The target is the aminobenzoate synthetase component from Wolinella succinogenes.

Target sequence: MMHWQERLNLYGKEGIPCFFLIDYAKHSPCVYPLESLPSEIRFAFGTPLVSLHQSARPLPLEWKKEAIPFEVYHSKVRALQEEIAQGNCYLANLTQPTRFLTQASLGEIYEAASAPFKLLYEGKFVCFSPEPFLEIQGERARTFPMKGTILNAPGAKESLLGNPKELAEHVMVVDLLRNDMGSWAQEVRVDSFREFSLIRTLRGEIWQTSSIVSARAPRWRERLGDILDRMTPAGSITGTPKRRCCEILEHLEEYERGCFTGVAGVFDGESLRSFVLIRYIESSPTGELFYKSGGGITIDSDPFKEYEEMLEKVYVPIF

Starting minibinder sequence: MIEEYYEKVKDMNLEEVALYASEIIKELEKEGYKLTDDDVFNIYAFFFYLNLYPPEEFKKIFGLD

Predicted starting complex, target first:
């Protein structure tokens, strides 16, 4: 039986269209030729939040959330900030599960959700990701680090642009992905830095900032698995420096991320598209649903604000 | 010159480093330099790394030794 990395190298070299799913800890990656994809795995690519016309109504999908106690979260932030104060890391993406209470099945959530990428693994999880990971077309590789959002209001765009904390966090995420690209690609550069996009959502309009990091990747197909191994876990969902932050997070989070903050994608025989597995609901063995989310923590982070931001991510974007 | 910038940024937090780097970028643009997005990012990264690492390690990271 071939290791997942070697299988991807083979499929890339031979131009075999395939789907891959790489869990956060890389304990259980899976790779399937598209022609033989298991029926329990369904996915769809879409455009970033294309609102139906103004007359469109959201499908009813009712849900409630039960947050972990703030005191539990606060103790984890403080422990992480102690590591930062000692110089062991500078930015780390702390995540926690939130109990997600609904009558809807994972499949019903999948059908209702609107996102650039949706993935259903029957009986296990659903994901509706807004964040592209690695794209390769021809010999050009690109990644799209995303950090910073604000509700559209007069002066909001200027407020986000001028916020030093948001700038610092965005720079750190871009640098992480630039370093990841540099481990295997050539001529790494930032093609676009902090570009604004207006995103229409069911909750209104949001400004979002993102960047584009690109590189030359000659003959990348035969190394497809090696590349994905080097790029994961994604810098955007781990921290700076990556390896040390992963060790710290493993200790402090006290739960298994599973496929949350992993990557999934498709090699179509010529090109690669992939997404970071965020906006993610997992089923426990007893059928309980958990929405996994988090955010970046720095020495200057306010634990309560970060708690609120983590919980604000617990929602399902619908039509 | 690296040591001089290090003395300026070594005690800053991340927000202060970002603001300092922003002022440098504005000054360069005022002097007529045309900075690409890559140039802008590299200036930020320069100061963040110099804030995080003493000059000896910084020079090794950037290949300046």

All structures and binding changes described here are computational predictions, and none has been measured.

## Mutant 1: positions 52 and 56

Leu52→Lys with Glu56→Lys is predicted to weaken binding greatly relative to the starting design, which remains the parent. The binder's Leu52, on helix 3, rests against target Tyr90, while Glu56 has no steady partner on the target. The mutant cannot be placed on the target reliably. A charged side chain may be a poor substitute for leucine beside that aromatic ring, but the effects of the two mutations cannot be separated.

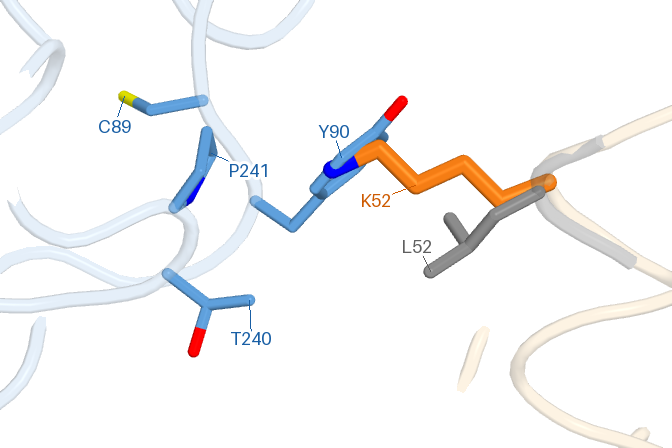
Leu52→Lys overlaid on the parent's pose near target Tyr90, with the old side chain gray, the new one orange and target residues blue. Each close-up shows one of several predicted models, with close polar atoms joined by dashes; the text counts only contacts that most of the models share.

## Mutant 2: positions 41 and 60

With Phe41→Leu and Lys60→Glu, the binder is expected to bind less tightly. Phe41 reaches from helix 3 to target Val171, Val174, Asp175, Arg178, Val190 and Phe193. Leucine loses Asp175 and Val190, and binder Asp38 gains a salt bridge to target Arg178 but loses its backbone-to-backbone hydrogen bond with Val190. Binder Ala18 and Tyr44 also give up some packing. Position 60 stays off the interface, so the likelier cause is that leucine underfills this largely hydrophobic site.

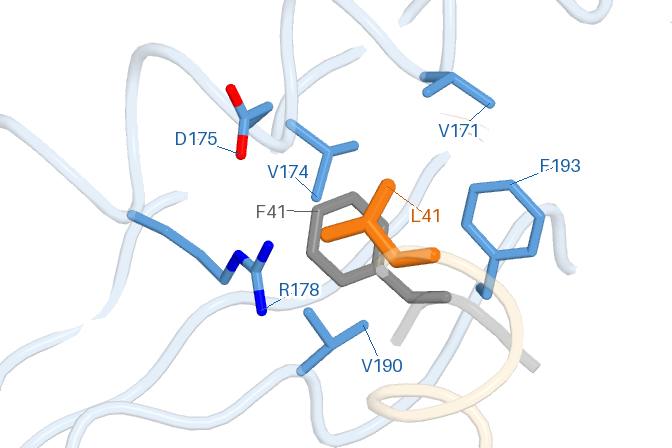
Phe41→Leu among target Val171, Val174, Asp175, Arg178, Val190 and Phe193.

## Mutant 3: positions 38 and 41

Asp38→Glu and Phe41→Leu in the binder sharply weaken predicted binding to the target. In the parent, Asp38 lies against target Arg189 and hydrogen-bonds to the backbone of Val190 in the same strand. The mutant has no dependable bound arrangement. It fares worse than the previous Phe41→Leu mutant, which suggests that the longer glutamate disturbs the fit to the strand despite keeping the charge.

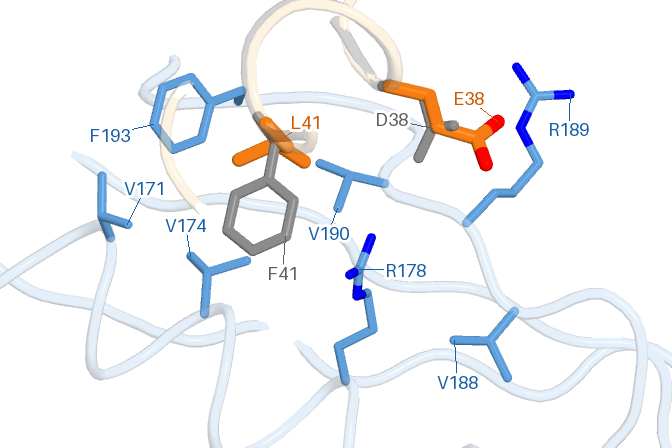
Asp38→Glu and Phe41→Leu overlaid on the parent's pose, near target Arg178, Arg189, Val190 and Phe193.

## Mutant 4: positions 42 and 52

Asn42→Ser with Leu52→Met has essentially no effect on predicted binding, and the parent is kept. The shorter serine drops Asn42's hydrogen bond to target Arg178. Methionine maintains the packing against target Tyr90, adds a backbone hydrogen bond to it and reaches target Met172. Both mutations may be harmless, or a gain at one position may offset a loss at the other.

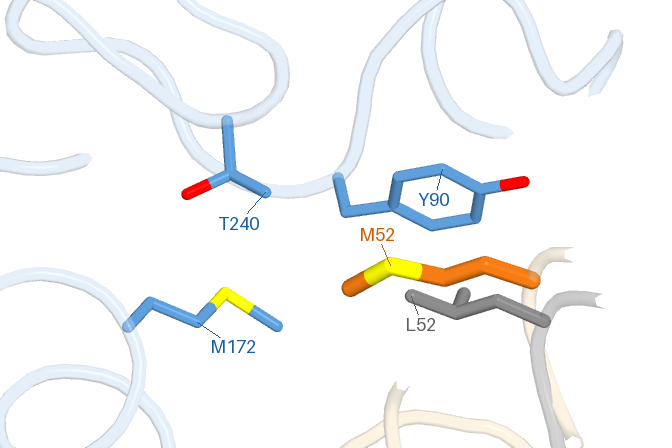
Leu52→Met beside target Tyr90, Met172 and Thr240.

## Mutant 5: positions 41 and 49

With Phe41→Ala and Tyr49→Phe, the binder is expected to bind far less tightly. Alanine removes the ring that sits among the target's valines and Phe193. Phenylalanine lacks the hydroxyl that lets binder Tyr49 hydrogen-bond to target Asp175 and Asn179. Either loss could be costly, and no trustworthy complex emerges to show which matters more.

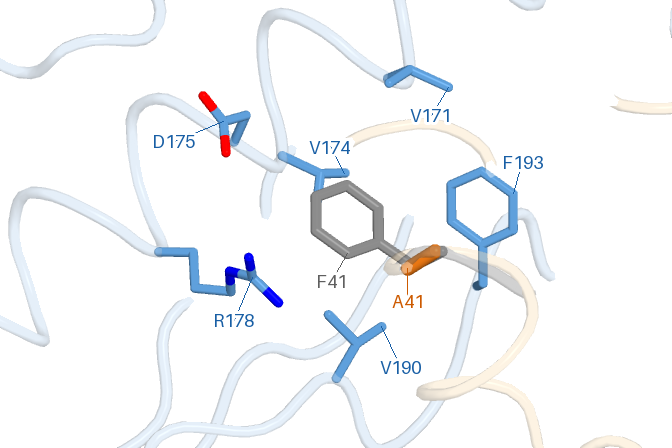
Phe41→Ala overlaid on the parent's pose, among target Val171, Val174, Val190 and Phe193.

## Mutant 6: position 52

A lone Leu52→Gln in the binder greatly weakens modelled binding to the target. Leucine's contact with target Tyr90 gives way to an uncertain placement of the whole binder. Glutamine is close to leucine in size but polar. Together with the lysine and methionine mutants, this suggests that the position needs a nonpolar surface to lay against the tyrosine.

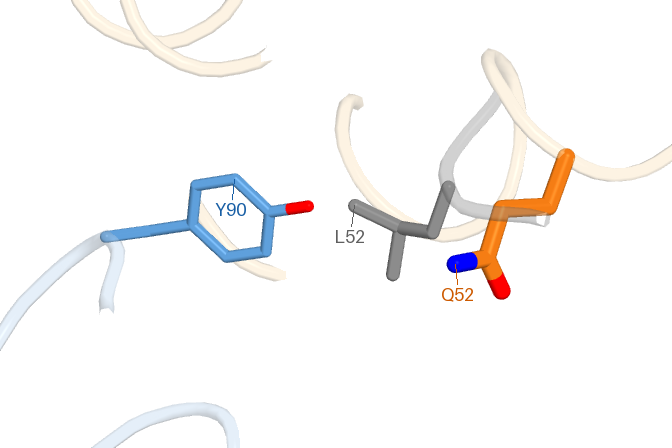
Leu52→Gln with target Tyr90.

## Mutant 7: positions 14 and 48

Leu14→Ile with Phe48→Gln is predicted to weaken binding severely. Leu14, on binder helix 2, touches target Thr298, while Phe48 on helix 3 covers target Ala168 and Val171. The mutant's position is too uncertain to assign new contacts. Putting an amide over that nonpolar patch is a plausible cause, although the differently branched isoleucine could contribute.

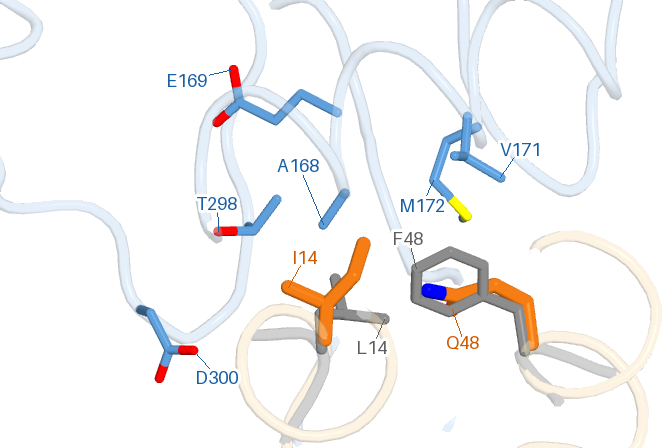
Leu14→Ile and Phe48→Gln overlaid on the parent's pose, near target Ala168, Val171 and Thr298.

## Mutant 8: positions 14 and 51

With Leu14→Pro and Asn51→His, the binder is expected to bind more tightly, and both mutations pass into a new parent. Where leucine meets target Thr298 in a loop, proline sits against target Met172 in a helix. Its compact, nonpolar ring may suit the methionine well. Neither residue at position 51 makes lasting contact with the target, so the contacts point toward proline, but neither mutation is tested alone.

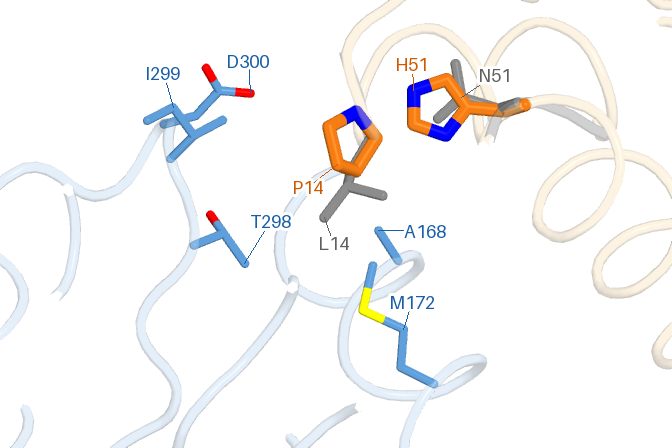
Leu14→Pro and Asn51→His with target Met172, Thr298 and Ile299.

## Mutant 9: positions 38 and 52

Asp38→Pro and Leu52→Phe in the binder weaken computed binding by a wide margin against the new parent. Proline only grazes target Val190, and the hydrogen bonds to that strand disappear. The binder shifts, and its Asn42 lets go of target Arg178. Phe52 still meets target Tyr90, as leucine does. Suspicion therefore falls mainly on proline, which has neither a backbone NH nor a polar side chain to offer the strand.

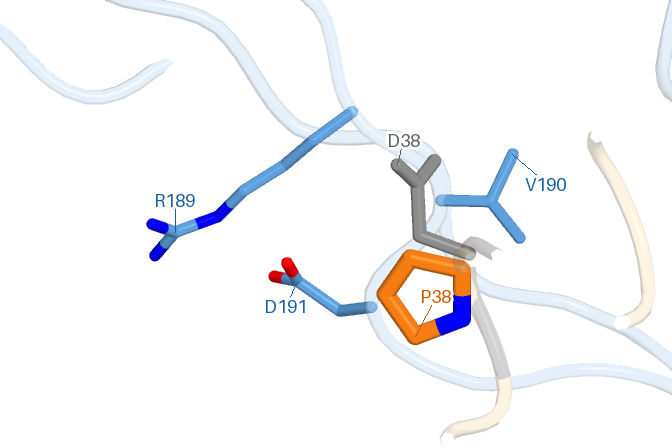
Asp38→Pro beside target Arg189, Val190 and Asp191.

## Mutant 10: positions 42 and 49

Asn42→Asp with Tyr49→Arg makes no appreciable difference to predicted binding, and neither is carried forward. Asp42 turns the hydrogen bond with target Arg178 into a salt bridge. Arg49 does the same with target Asp175 and keeps a hydrogen bond to Asn179, but it also brings positive charge close to Arg178. That repulsion, along with the cost of stripping water from charged groups, may cancel the benefit of the new pairs.

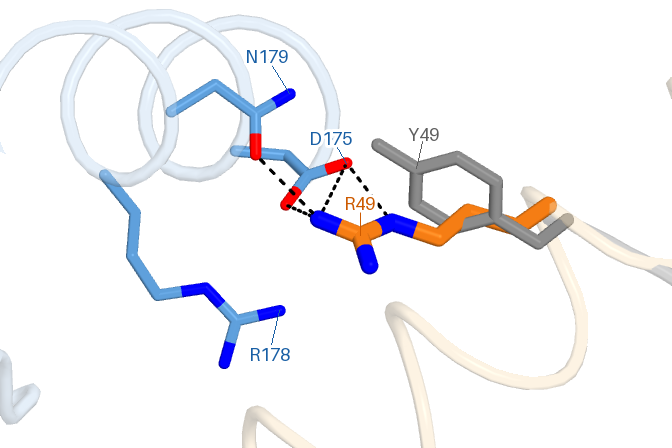
Tyr49→Arg with target Asp175, Arg178 and Asn179.

## Mutant 11: position 15

With Glu15→Ser, the binder is expected to bind more tightly, and this mutant becomes the parent. Glu15, on helix 2, lies against target Pro164, Lys165 and Asp300, putting two negative charges close together. Serine keeps the Pro164 contact and hydrogen-bonds to both Asp300 and the backbone of Lys165. The gain belongs to this single mutation, and probably comes from exchanging charge repulsion for short polar contacts.

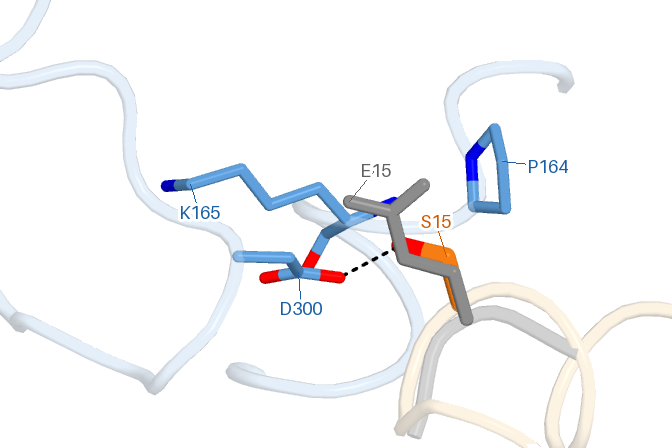
Glu15→Ser among target Pro164, Lys165 and Asp300.

## Mutant 12: position 44

The aromatic swap Tyr44→Trp in the binder greatly weakens predicted binding to the target. Tryptophan touches the same target residues as tyrosine, namely Leu167, Val171 and Phe193, while binder Val40 loses its contact with Phe193. The larger ring may crowd its neighbors, but so modest a change in contacts does not explain the size of the drop.

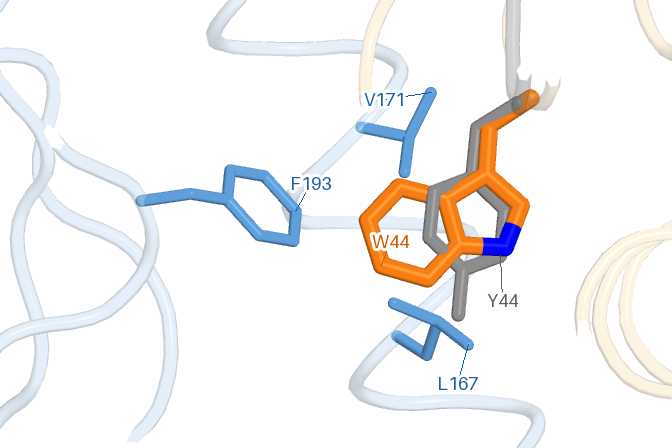
Tyr44→Trp against target Leu167, Val171 and Phe193.

## Mutant 13: positions 37 and 38

Asp37→Ser with Asp38→Met weakens modelled binding. In the parent, these aspartates hydrogen-bond to the target backbone at Phe193 and Val190, respectively. Serine still touches target Ser192, and methionine lies along target Arg189 and Val190, but the hydrogen bonds are gone. Binder Phe41 also loses target Val171, and binder Asn42 its bond to target Arg178. Releasing the strand appears to loosen the next turn of helix 3.

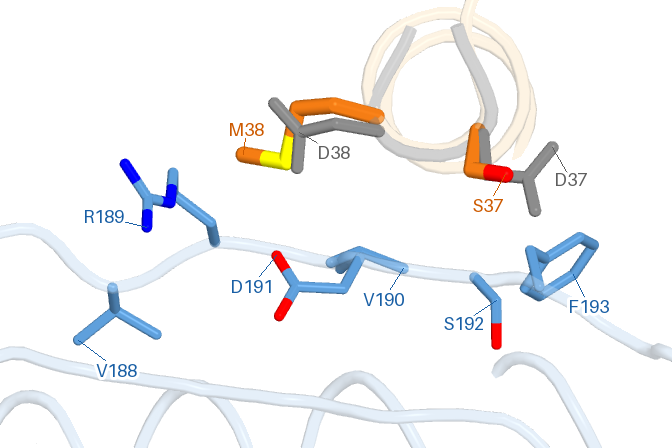
Asp37→Ser and Asp38→Met along target Arg189, Val190, Ser192 and Phe193.

## Mutant 14: position 18

With Ala18→Phe, the binder is expected to bind less tightly. Ala18, on helix 2, fits against target Leu167 and Ala168, and phenylalanine extends that contact to Val171. In exchange, binder Phe48 loses Ala168 and Val171, and binder Pro14 parts from target Met172. The new ring seems to compete for a surface that the binder already covers.

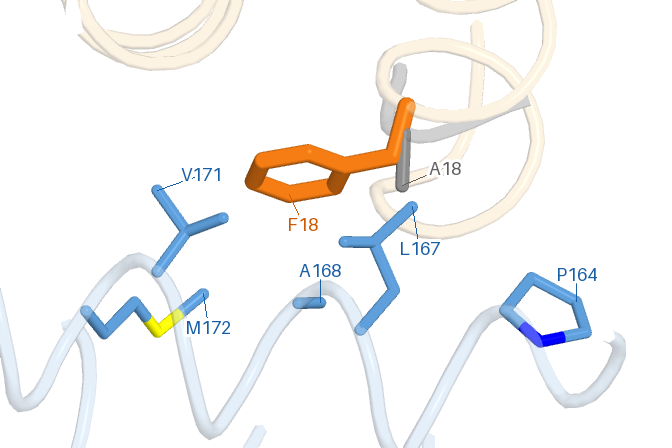
Ala18→Phe near target Leu167, Ala168, Val171 and Met172.

## Mutant 15: position 45

Ala45→Leu in the binder leaves predicted binding about as it is, and is not retained. Alanine, on helix 3, only skims target Val171 and Arg178. Leucine gains contact with target Asp175, but the hydrogen bonds from binder Asn42 to target Arg178 and from binder Tyr49 to target Asn179 are lost. Extra packing may simply be traded against polar contacts here.

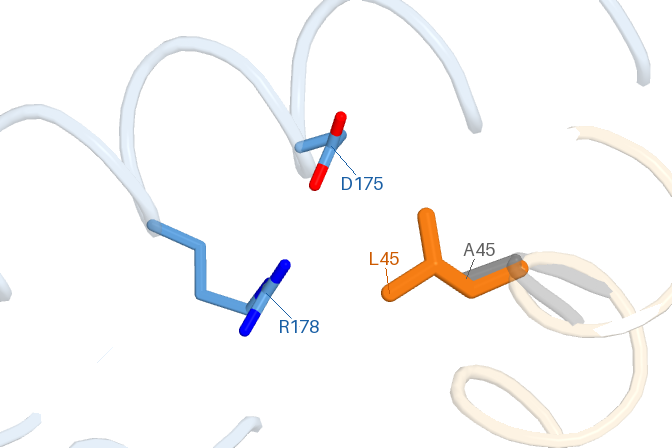
Ala45→Leu beside target Asp175 and Arg178.

## The final design and what the target favors

The best design is mutant 11, which carries Leu14→Pro, Glu15→Ser and Asn51→His. It is predicted to bind far more tightly than the starting design, with a confidently modelled interface.

Final sequence: MIEEYYEKVKDMNPSEVALYASEIIKELEKEGYKLTDDDVFNIYAFFFYLHLYPPEEFKKIFGLD

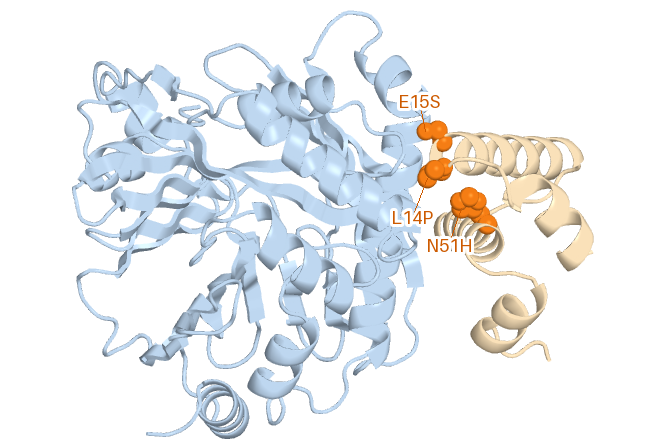
The final complex, with the target pale blue, the binder pale orange and side chains that differ from the start as orange spheres.

The predictions favor a binder whose helix 3 carries most of the interface through closely fitted hydrophobic side chains. Binder Phe41, Tyr44 and Phe48 surround target Val171, with Val40 joining the first two against target Phe193. Every mutant that alters one of these rings fares worse, though only Tyr44→Trp is tested alone. Position 52 favors a nonpolar residue such as leucine, or possibly methionine, against target Tyr90.

Binder Asp37 and Asp38 are best kept for their hydrogen bonds to the target strand. Positions 42 and 49, facing target Asp175, Arg178 and Asn179, accept other polar residues, but installing salt bridges at both brings no predicted gain. On helix 2, the predictions favor compact side chains: serine at 15 beside target Asp300, alanine at 18, and proline at 14 against target Met172 and Ile299, this last tested only together with binder His51.

The computed results argue against negative charge near target Asp300, polar residues at binder position 52, a smaller side chain at 41, and added bulk at 18 or 44.